Target, a homeodomain-like domain-containing protein from Microbacterium: MTGDSGGKDSDSGVETFTATVEYLPDDDARPIEIGGPALTLRSPGTLVVDHHPRIGLETRIRVSASGSFWLRILSVAIESYGAEEVNSEDLRNVRVIDLLRQHLPPLAGWTPFTSHALASETFSSAIRDQWPSPGAMGEVARTYNVALALRLHPIKAVTDAFGISRSTAHRWINQCRESGLIVSG

Starting minibinder: MSARDYNAIYMASLFGFLGEFGRAKRVSNIRVSEDENELVFDVETDKGRFRVRIVWDPDNPRKLTLTITRI

Backbone model:
């Protein structure tokens, strides 16, 4: 198999990454709201990724949101397409959580219905100016809950979305939690 | 802007949509095909600039092909 060792000059210019992805809900899957109405997933189900990091692989990631607002990874299967052996480096280079974050939202039809999806300074400034209004608390809590559902860093999501310090984000989230807006706190 | 535009931008701008290609800083040049089965956008990350192309199967909305190209 080429592309693994000294091929950096000829193979290092890998300029295109391609993957084919499908989400396969279980027969009995139900729509589950995670992070609010904007994030509905038919759960449980399996994300299937056909990709070619070093060799052709099929990576299957089984997920569930049942009984929780977080996505749970129930299992991962990684299989080569051919007779090629899957080695330890291949296993390390299949970044399962990144595949989930990358591919599940477009297949699930997940749309953040909030304007902060674009993280504009105008929107961020308006939320900072309105804090701690019910509207501002709602947007901040939604950002936190969405990040949590996707197994991202929720505090970082809040700091990035609203242009606030980490200490301010912690304080804001504690206020949201006291108001019952945080789904698992 | 379509639901797919928002989803792609949200992931790219907040959560490192591209994963191994770095964390998104800016999304631009968003284009959606007439039948809304193809979304293309450019992403600036800490690792470079990339063009992301997502094509959903017209007969199966739960299936897509993702292509990421350094530009």
């Amino acid at each position: 198999m080429t592309g693994d060792s000294g091929g950096k000059d000829s193979d290092s210019g890998v300029e295109t990454f391609t993957a084919t992805v499908e989400y396969l809900p279980d027969d009995d899957a139900r729509p589950i709201e995670i992070g609010g109405p904007a994030l509905t997933l038919r759960s449980p189900g399996t994300l299937v990724v056909d990709h070619h990091p070093r060799i052709g692989l099929e990576t299957r990631i089984r997920v569930s949101a049942s009984g929780s607002f977080w996505l749970r990874i129930l299992s991962v299967a990684i299989e080569s397409y051919g007779a090629e052996e899957v080695n330890s480096e291949d296993l390390r280079n299949v970044r399962v959580i990144d595949l989930l974050r990358q591919h599940l939202p477009p297949l699930a039809g997940w749309t953040p219905f909030t304007s902060h999806a674009l993280a504009s300074e105008t929107f961020s400034s308006a939320i900072r100016d309105q804090w701690p209004s019910p509207g501002a608390m709602g947007e901040v809590a939604r950002t936190y809950n969405v990040a949590l559902a996707l197994r991202l860093h929720p505090i970082k999501a809040v700091t990035d979305a609203f242009g606030i310090s980490r200490s301010t984000a912690h304080r804001w989230i504690n206020q949201c939690r006291e108001s019952g807006l945080i789904v698992s706190g | 802007m379509s639901a797919r535009d928002y989803n792609a931008i949200y992931m790219a701008s907040l959560f490192g949509f591209l994963g191994e290609f770095g964390r998104a800083k800016r999304v631009s040049n968003i284009r959606v095909s007439e039948d809304e089965n193809e979304l293309v956008f450019d992403v600036e990350t800490d690792k470079g600039r990339f063009r992301v192309r997502i094509v959903w199967d017209p007969d199966n909305p739960r299936k897509l092909t993702l292509t990421i190209t350094r530009i």

Nothing was measured in an assay; all structures and effects on binding are a model's predictions.

## Trial 1: F15W, K63H

As a variant of the starting design, which served as the first reference, F15W with K63H was predicted to be a much weaker binder. Binder F15, on helix 1, had rested against target A147 and L152, and binder K63, on strand 4, against target E22. The variant could not be placed reliably on the target, so there were no new contacts to explain the loss. Both substitutions were dropped.

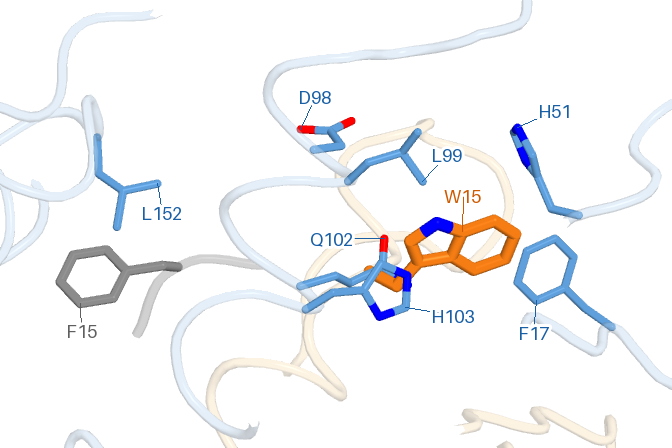
F15W laid onto the earlier pose near target Q102, H103 and L152, with the old side chain gray, the new one orange and target residues blue. Dashes in these pictures mark polar contacts in a single prediction; the text counts only contacts that most of the models share.

## Trial 2: A3Q, P61T

Carrying A3Q and P61T, the binder formed a predicted interaction that roughly matched that of the reference. The pose shifted, and the glutamine just reached target T111 and P112, where alanine had made no lasting contact. Threonine grazed target L107, as proline had. Both positions appeared peripheral, and neither substitution was kept.

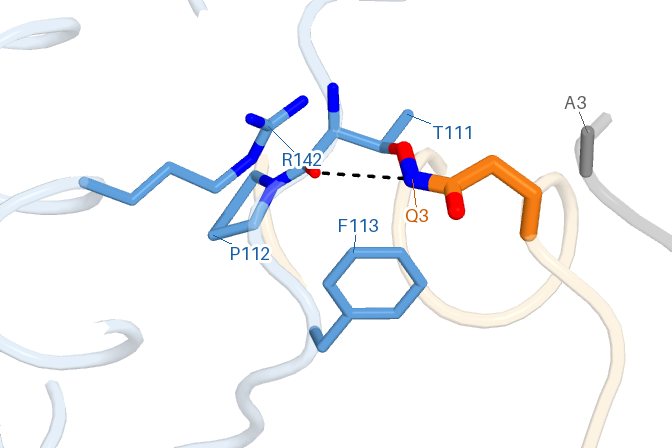
A3Q beside target T111, P112, F113 and R142.

## Trial 3: F21M, K63H

Following F21M and K63H, the complex showed severely impaired predicted binding. Binder F21 had lain against target F17, but this variant had no dependable pose. K63H, shared with trial 1, was a plausible cause, since a shorter, mostly neutral histidine may suit acidic target E22 less well than lysine. It was not isolated, however, and each trial also replaced an interface phenylalanine. The reference stood.

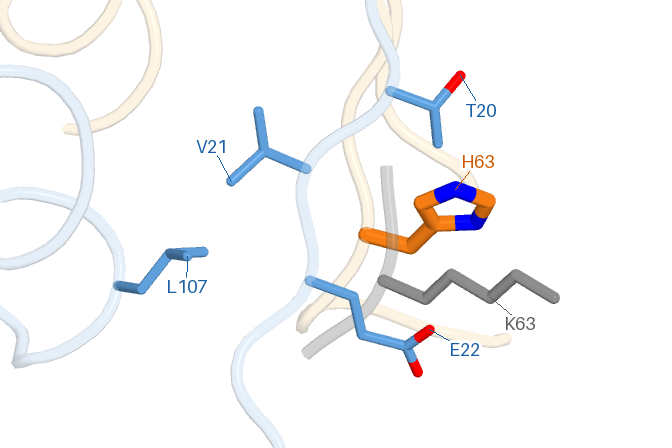
K63H with target T20, V21, E22 and L107.

## Trial 4: L14R, L18I, L64Y

What L14R, L18I and L64Y produced was tighter predicted binding. In a shifted pose, binder Y64 retained leucine's backbone hydrogen bond to target V21 and its packing with target V21, P106 and L107. It also gained packing and a hydrogen bond with target H103, a combination suited to a ring with a polar tip.

Binder R14 traded leucine's marginal contact with target A161 for a salt bridge to target D160, while position 18 lost a faint contact with target Q102. The tyrosine and arginine were the likelier contributors, though neither was tested alone. All three substitutions entered the reference.

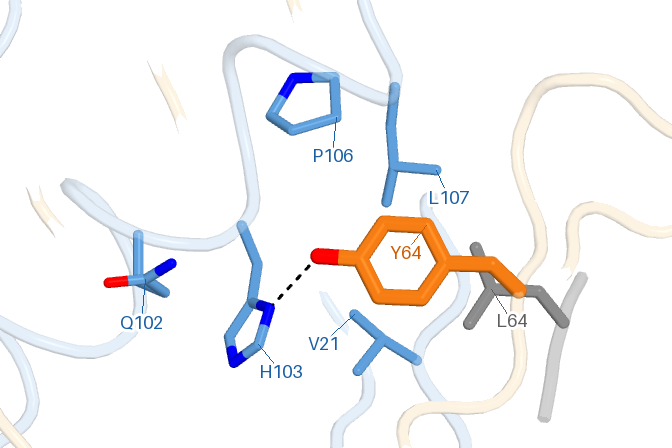
L64Y among target V21, H103, P106 and L107.

## Trial 5: N7L, R70N

Predicted affinity with N7L and R70N was essentially unaltered. Binder L7 added target P105 and P106 to the asparagine's contact with target W110. Binder N70 lost the backbone hydrogen bond to target E15 and only brushed target V14. The pose moved, bringing binder L66 against target F17. Gains and losses may have cancelled, and the pair was not carried forward.

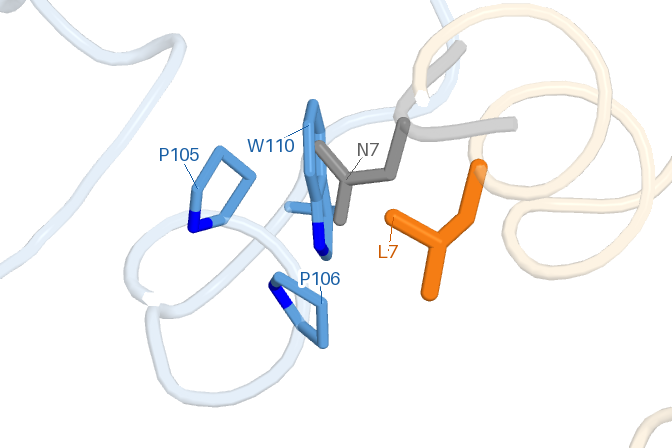
N7L next to target P105, P106 and W110.

## Trial 6: A3F, W56V, L66K

The variant with A3F, W56V and L66K was modelled as a weaker binder than the reference. Position 3 still made no stable contact, and binder V56 lost the tryptophan's light touch on target P106 and L107. Binder K66 kept its backbone pairing with target A19 and hydrogen-bonded to target Q102 in a shifted pose. Placing a charge near nonpolar target A19, or removing a large ring from binder strand 3, may have outweighed the new contacts. The set was discarded.

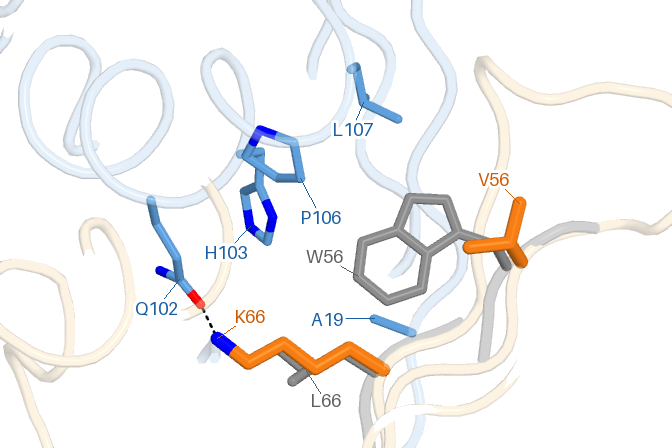
L66K and W56V with target A19, Q102, H103, P106 and L107.

## Trial 7: S13G, E20I, I68M

With S13G, E20I and I68M, the computed interaction was about as strong as that of the reference. Binder M68 held the backbone hydrogen bond to target F17 but lost isoleucine's packing against it. As the pose shifted, binder I20 picked up contact with that same residue, perhaps compensating. Position 13 had no consistent partner before or after. The reference was retained.

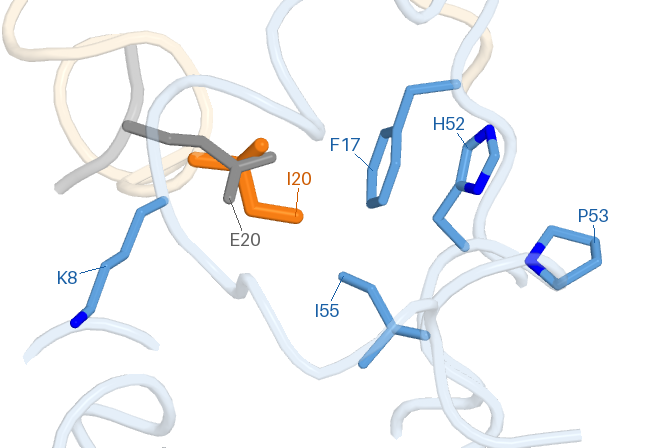
E20I near target F17, H52, P53 and I55.

## Trial 8: R14Y, Y64Q, R70L

After R14Y, Y64Q and R70L, the modelled complex showed greatly impaired binding. The pose changed, and binder Y14 lay against target L152 without the salt bridge to target D160. Binder Q64 stayed paired with target V21 but lost target H103 and P106, and binder L70 gave up the backbone bond to target E15. The interactions gained in trial 4 had gone, which supported their importance without separating their effects. Nothing was kept.

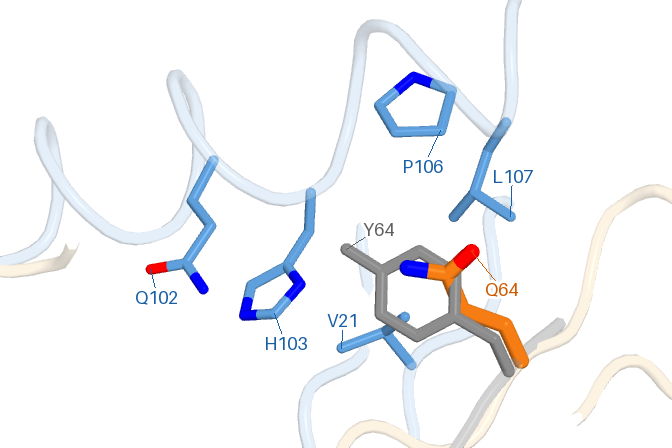
Y64Q amid target V21, H103, P106 and L107.

## Trial 9: M11A, L66I

M11A and L66I together produced tighter computed binding. Binder I66 preserved the backbone bond to target A19 and added packing with target A19 and H103; its β-branched side chain is also generally well suited to a strand. Binder M11 had contacted target Q102 and P106, whereas alanine sat against target P105.

The smaller residue may have let the helix settle differently: in the new pose, binder A8 met target P106, binder S13 met target A119, and binder Y10 hydrogen-bonded to target T143. The credit could not be divided, and both substitutions joined the reference.

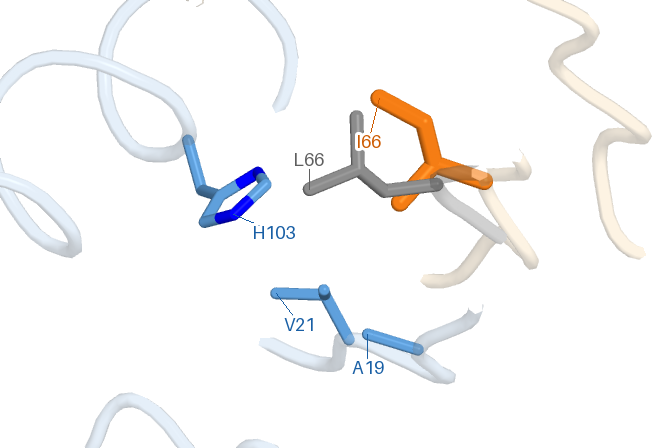
L66I beside target A19, V21 and H103.

## Trial 10: R14I, P61I

Predicted affinity with R14I and P61I was compromised. In the current reference, binder R14 lay against target F123 and A161 and hydrogen-bonded to the latter's backbone. Isoleucine, short and without a side-chain donor, only skimmed target A161. Position 61 remained marginal, while binder A8 and W56 lost packing with target P106, and binder Y64 with target H103. Removing the arginine seemed the likelier cause. Both substitutions were dropped.

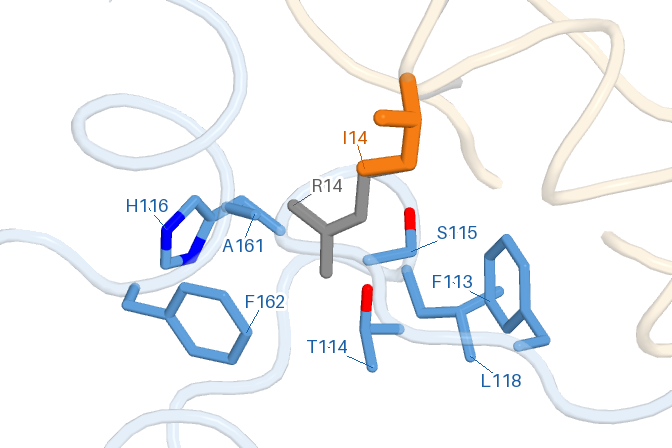
R14I with target F113, H116, L118, A161 and F162.

## Trial 11: N7F, E20L

As a variant of the reference, N7F with E20L was predicted to be a weaker binder. Binder N7 had nestled against target P105, P106 and W110, but phenylalanine found no stable contact, possibly being too bulky for the site. E20L removed a salt bridge to target R95 and left only a glancing contact with target D4. The pose shifted, costing helix contacts that included the bond from binder Y10 to target T143. The reference stood.

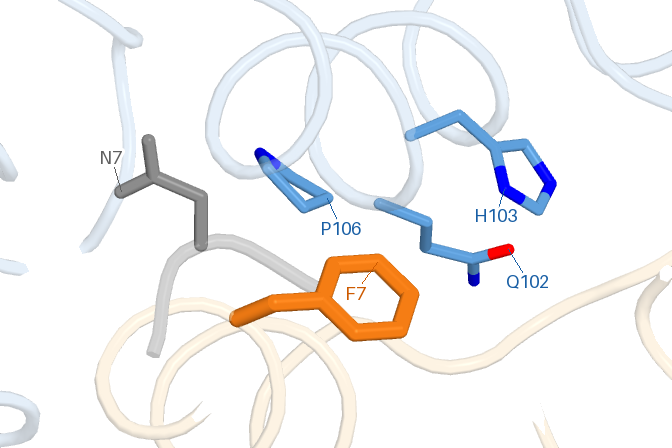
N7F near target Q102, H103 and P106, with the old binder laid onto the new pose.

## Trial 12: R4I, F17K

Carrying R4I and F17K, the binder formed a weaker predicted interaction than the reference did. Binder F17 had leaned on target Q102, whereas lysine scarcely reached target D98, and position 4 lost its slight contact with target P106. The pose moved again, and the helix lost contacts with target P106, L118 and T143. The aromatic ring may have helped seat the helix, although its role was not isolated. Neither substitution was kept.

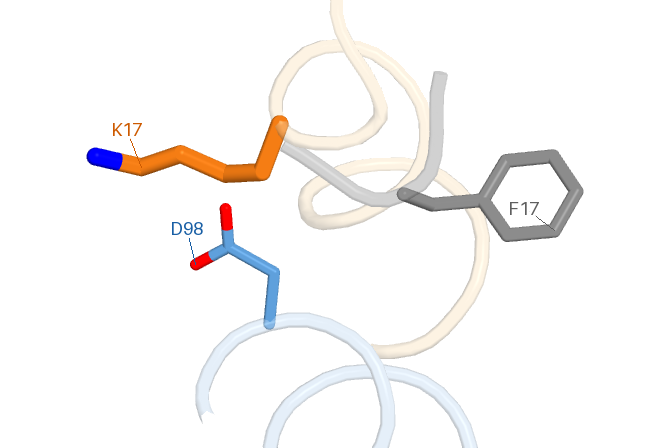
F17K and target D98, with the old binder overlaid on the new pose.

## Trial 13: A12L, R23P

Following A12L and R23P, the complex showed improved predicted binding. Binder L12 reached target Q102 and P106, where alanine had made no steady contact. Binder P23 stayed against target D160, giving up arginine's salt bridge but also removing a positive charge close to target K156.

Binder A11 gained target P106 and W110, and binder F15 gained target T143, although binder A8, S13 and W56 lost contacts. Better hydrophobic filling, relief of repulsion, or both could account for the result. This variant became the reference.

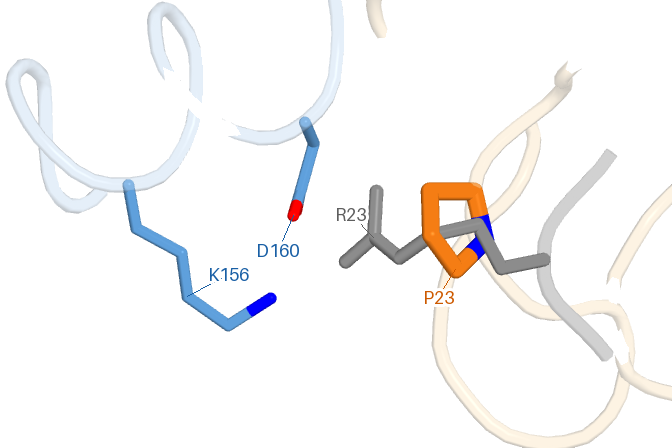
R23P beside target K156 and D160.

## Trial 14: A11L, I66Y

What A11L and I66Y produced was far weaker modelled binding. Binder L11 touched target L39 and P105 but lost alanine's contacts with target P106 and W110. Binder Y66 kept isoleucine's partners and added target V21. Nearby, binder Y64 lost its hydrogen bond to the backbone of target H103, and binder F15 parted from target W110. The larger side chains may have disturbed an already close fit, and both were rejected.

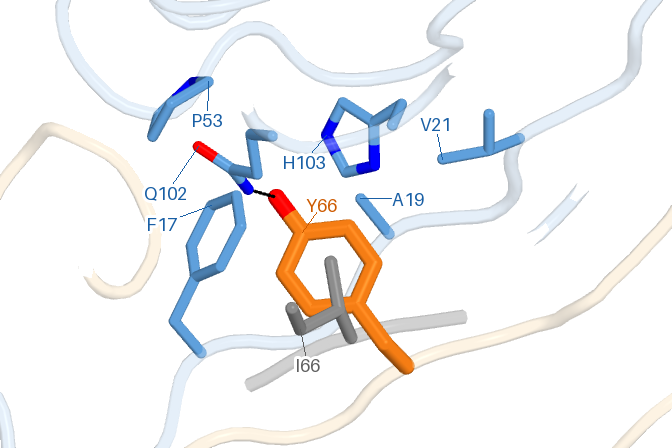
I66Y among target F17, A19, V21 and H103.

## Trial 15: N60Y, R70I

Expected affinity with N60Y and R70I was about unaltered. Binder Y60 exchanged a hydrogen bond to target E22 for packing with target E22 and L24 and a bond to the backbone of target Y23. Binder I70 lay against target V14 and E15, its backbone pairing moving from the former to the latter. Both ends of strand 4 seemed able to swap contacts with little net effect. The reference was unchanged.

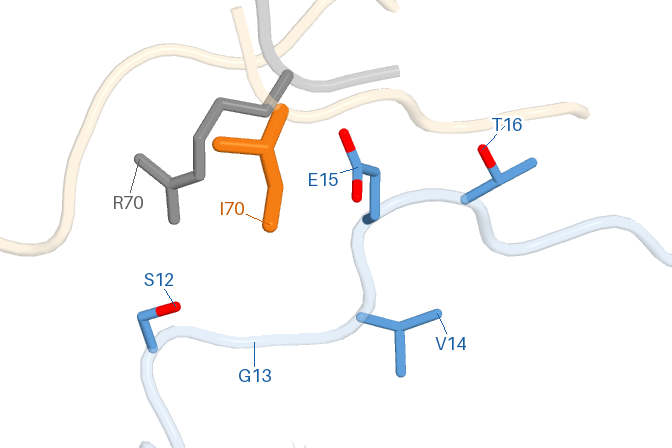
R70I alongside target G13, V14, E15 and T16.

## Trial 16: G16N, I18R

The variant with G16N and I18R was computed to be a weaker binder than the reference. Position 16 kept its backbone hydrogen bond to target Q102, and binder R18 met target I55, where isoleucine had grazed target R101. Despite some gains elsewhere, binder A11 and F15 lost target W110, and binder L12 lost target P106. Either substitution might have unseated the helix, for instance if its end needed glycine's backbone freedom. Both were dropped.

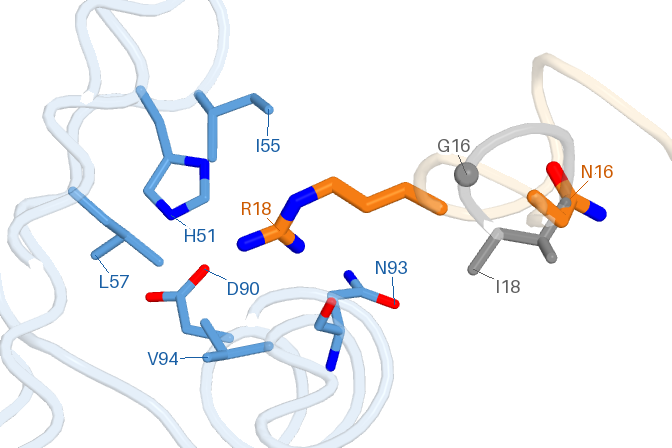
I18R and G16N near target H51, I55, L57 and V94, with the old binder laid onto the new pose.

## Trial 17: N7K, R70K

With N7K and R70K, the predicted interaction approximately matched that of the reference. Binder K7 stayed against target W110 and added a hydrogen bond to the backbone of target A108. Binder K70 preserved the pairing with target V14, which uses only backbone atoms. Elsewhere, new contacts from binder I18 to target D98 and R101 may have offset losses at binder Y64 and I66. The substitutions were not adopted.

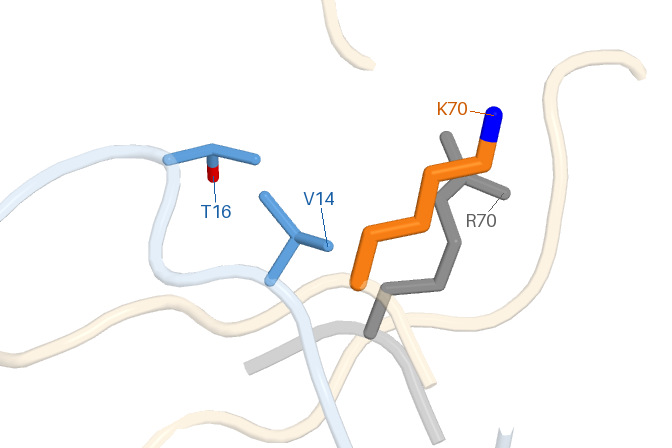
R70K with target V14 and T16.

## Trial 18: A11M, R62E, I66V

After A11M, R62E and I66V, the complex showed sharply impaired predicted binding. Binder E62 turned a like-charge approach to target R42 into a salt bridge, but lost arginine's packing with target Y23 and P25. Binder M11 gained target V146 while losing target W110, and the shorter binder V66 no longer reached target H103.

As in trial 14, binder F15 lost target W110 and binder Y64 lost its bond to the backbone of target H103. Both trials enlarged binder A11 and replaced binder I66, suggesting that the fit at one or both mattered more than the new salt bridge. The reference stood.

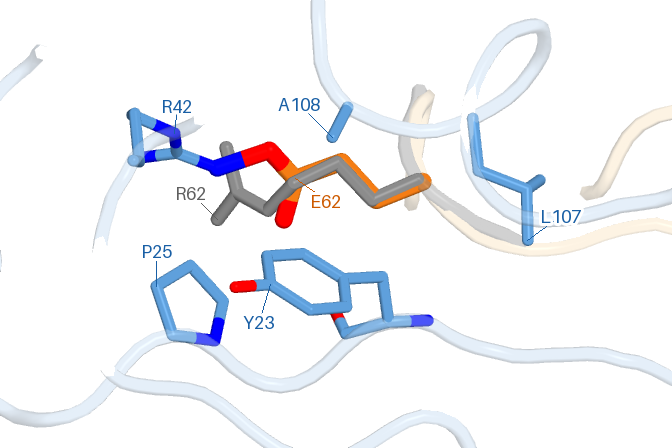
R62E near target Y23, P25 and R42.

## What the predictions favor

The best design was the reference from trial 13, predicted to bind far better than the start, and it carried M11A, A12L, L14R, L18I, R23P, L64Y and L66I.

Final sequence: MSARDYNAIYALSRFGFIGEFGPAKRVSNIRVSEDENELVFDVETDKGRFRVRIVWDPDNPRKYTITITRI

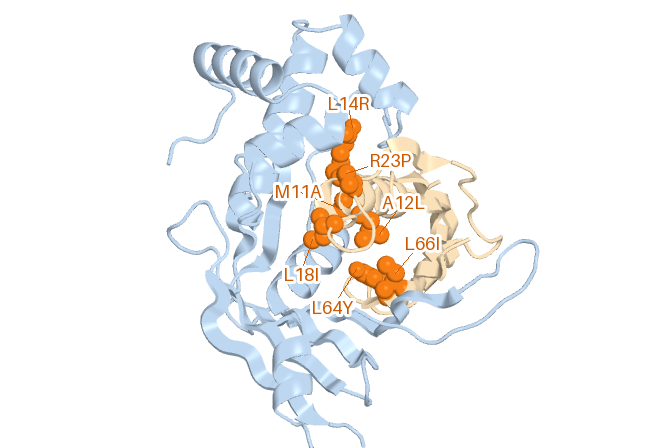
The whole final complex, with the target pale blue, the binder pale orange and side chains that differ from the start as orange spheres.

The predictions favored a binder that paired strand 4 with the target's strand from V14 to Y23 and laid helix 1 across target P105, P106 and W110. Because substitutions always came in groups, the preferences at single positions remain inferences.

On the binder's strand, the favored residues were tyrosine at 64, to both pack and hydrogen-bond with target H103, and a medium-sized, branched isoleucine at 66 against target F17, A19 and H103. On its helix, they were a small alanine at 11, a hydrophobic leucine at 12, arginine at 14 for polar contact with target D160 or A161, and phenylalanine at 15 against the largely nonpolar patch of target W110, V146, A147, L150 and L152. An uncharged residue at binder position 23 may suit the neighborhood of target K156.

The predictions argued against variants that enlarged binder A11, replaced binder R14, Y64 or I66, or introduced K63H or N7F, and against those that altered binder positions 15 to 17. Binder position 70 accepted several side chains, and position 7 accepted leucine or lysine, without net gain. An added hydrogen bond or salt bridge did not improve predicted binding when the central packing of helix and strand was lost with it.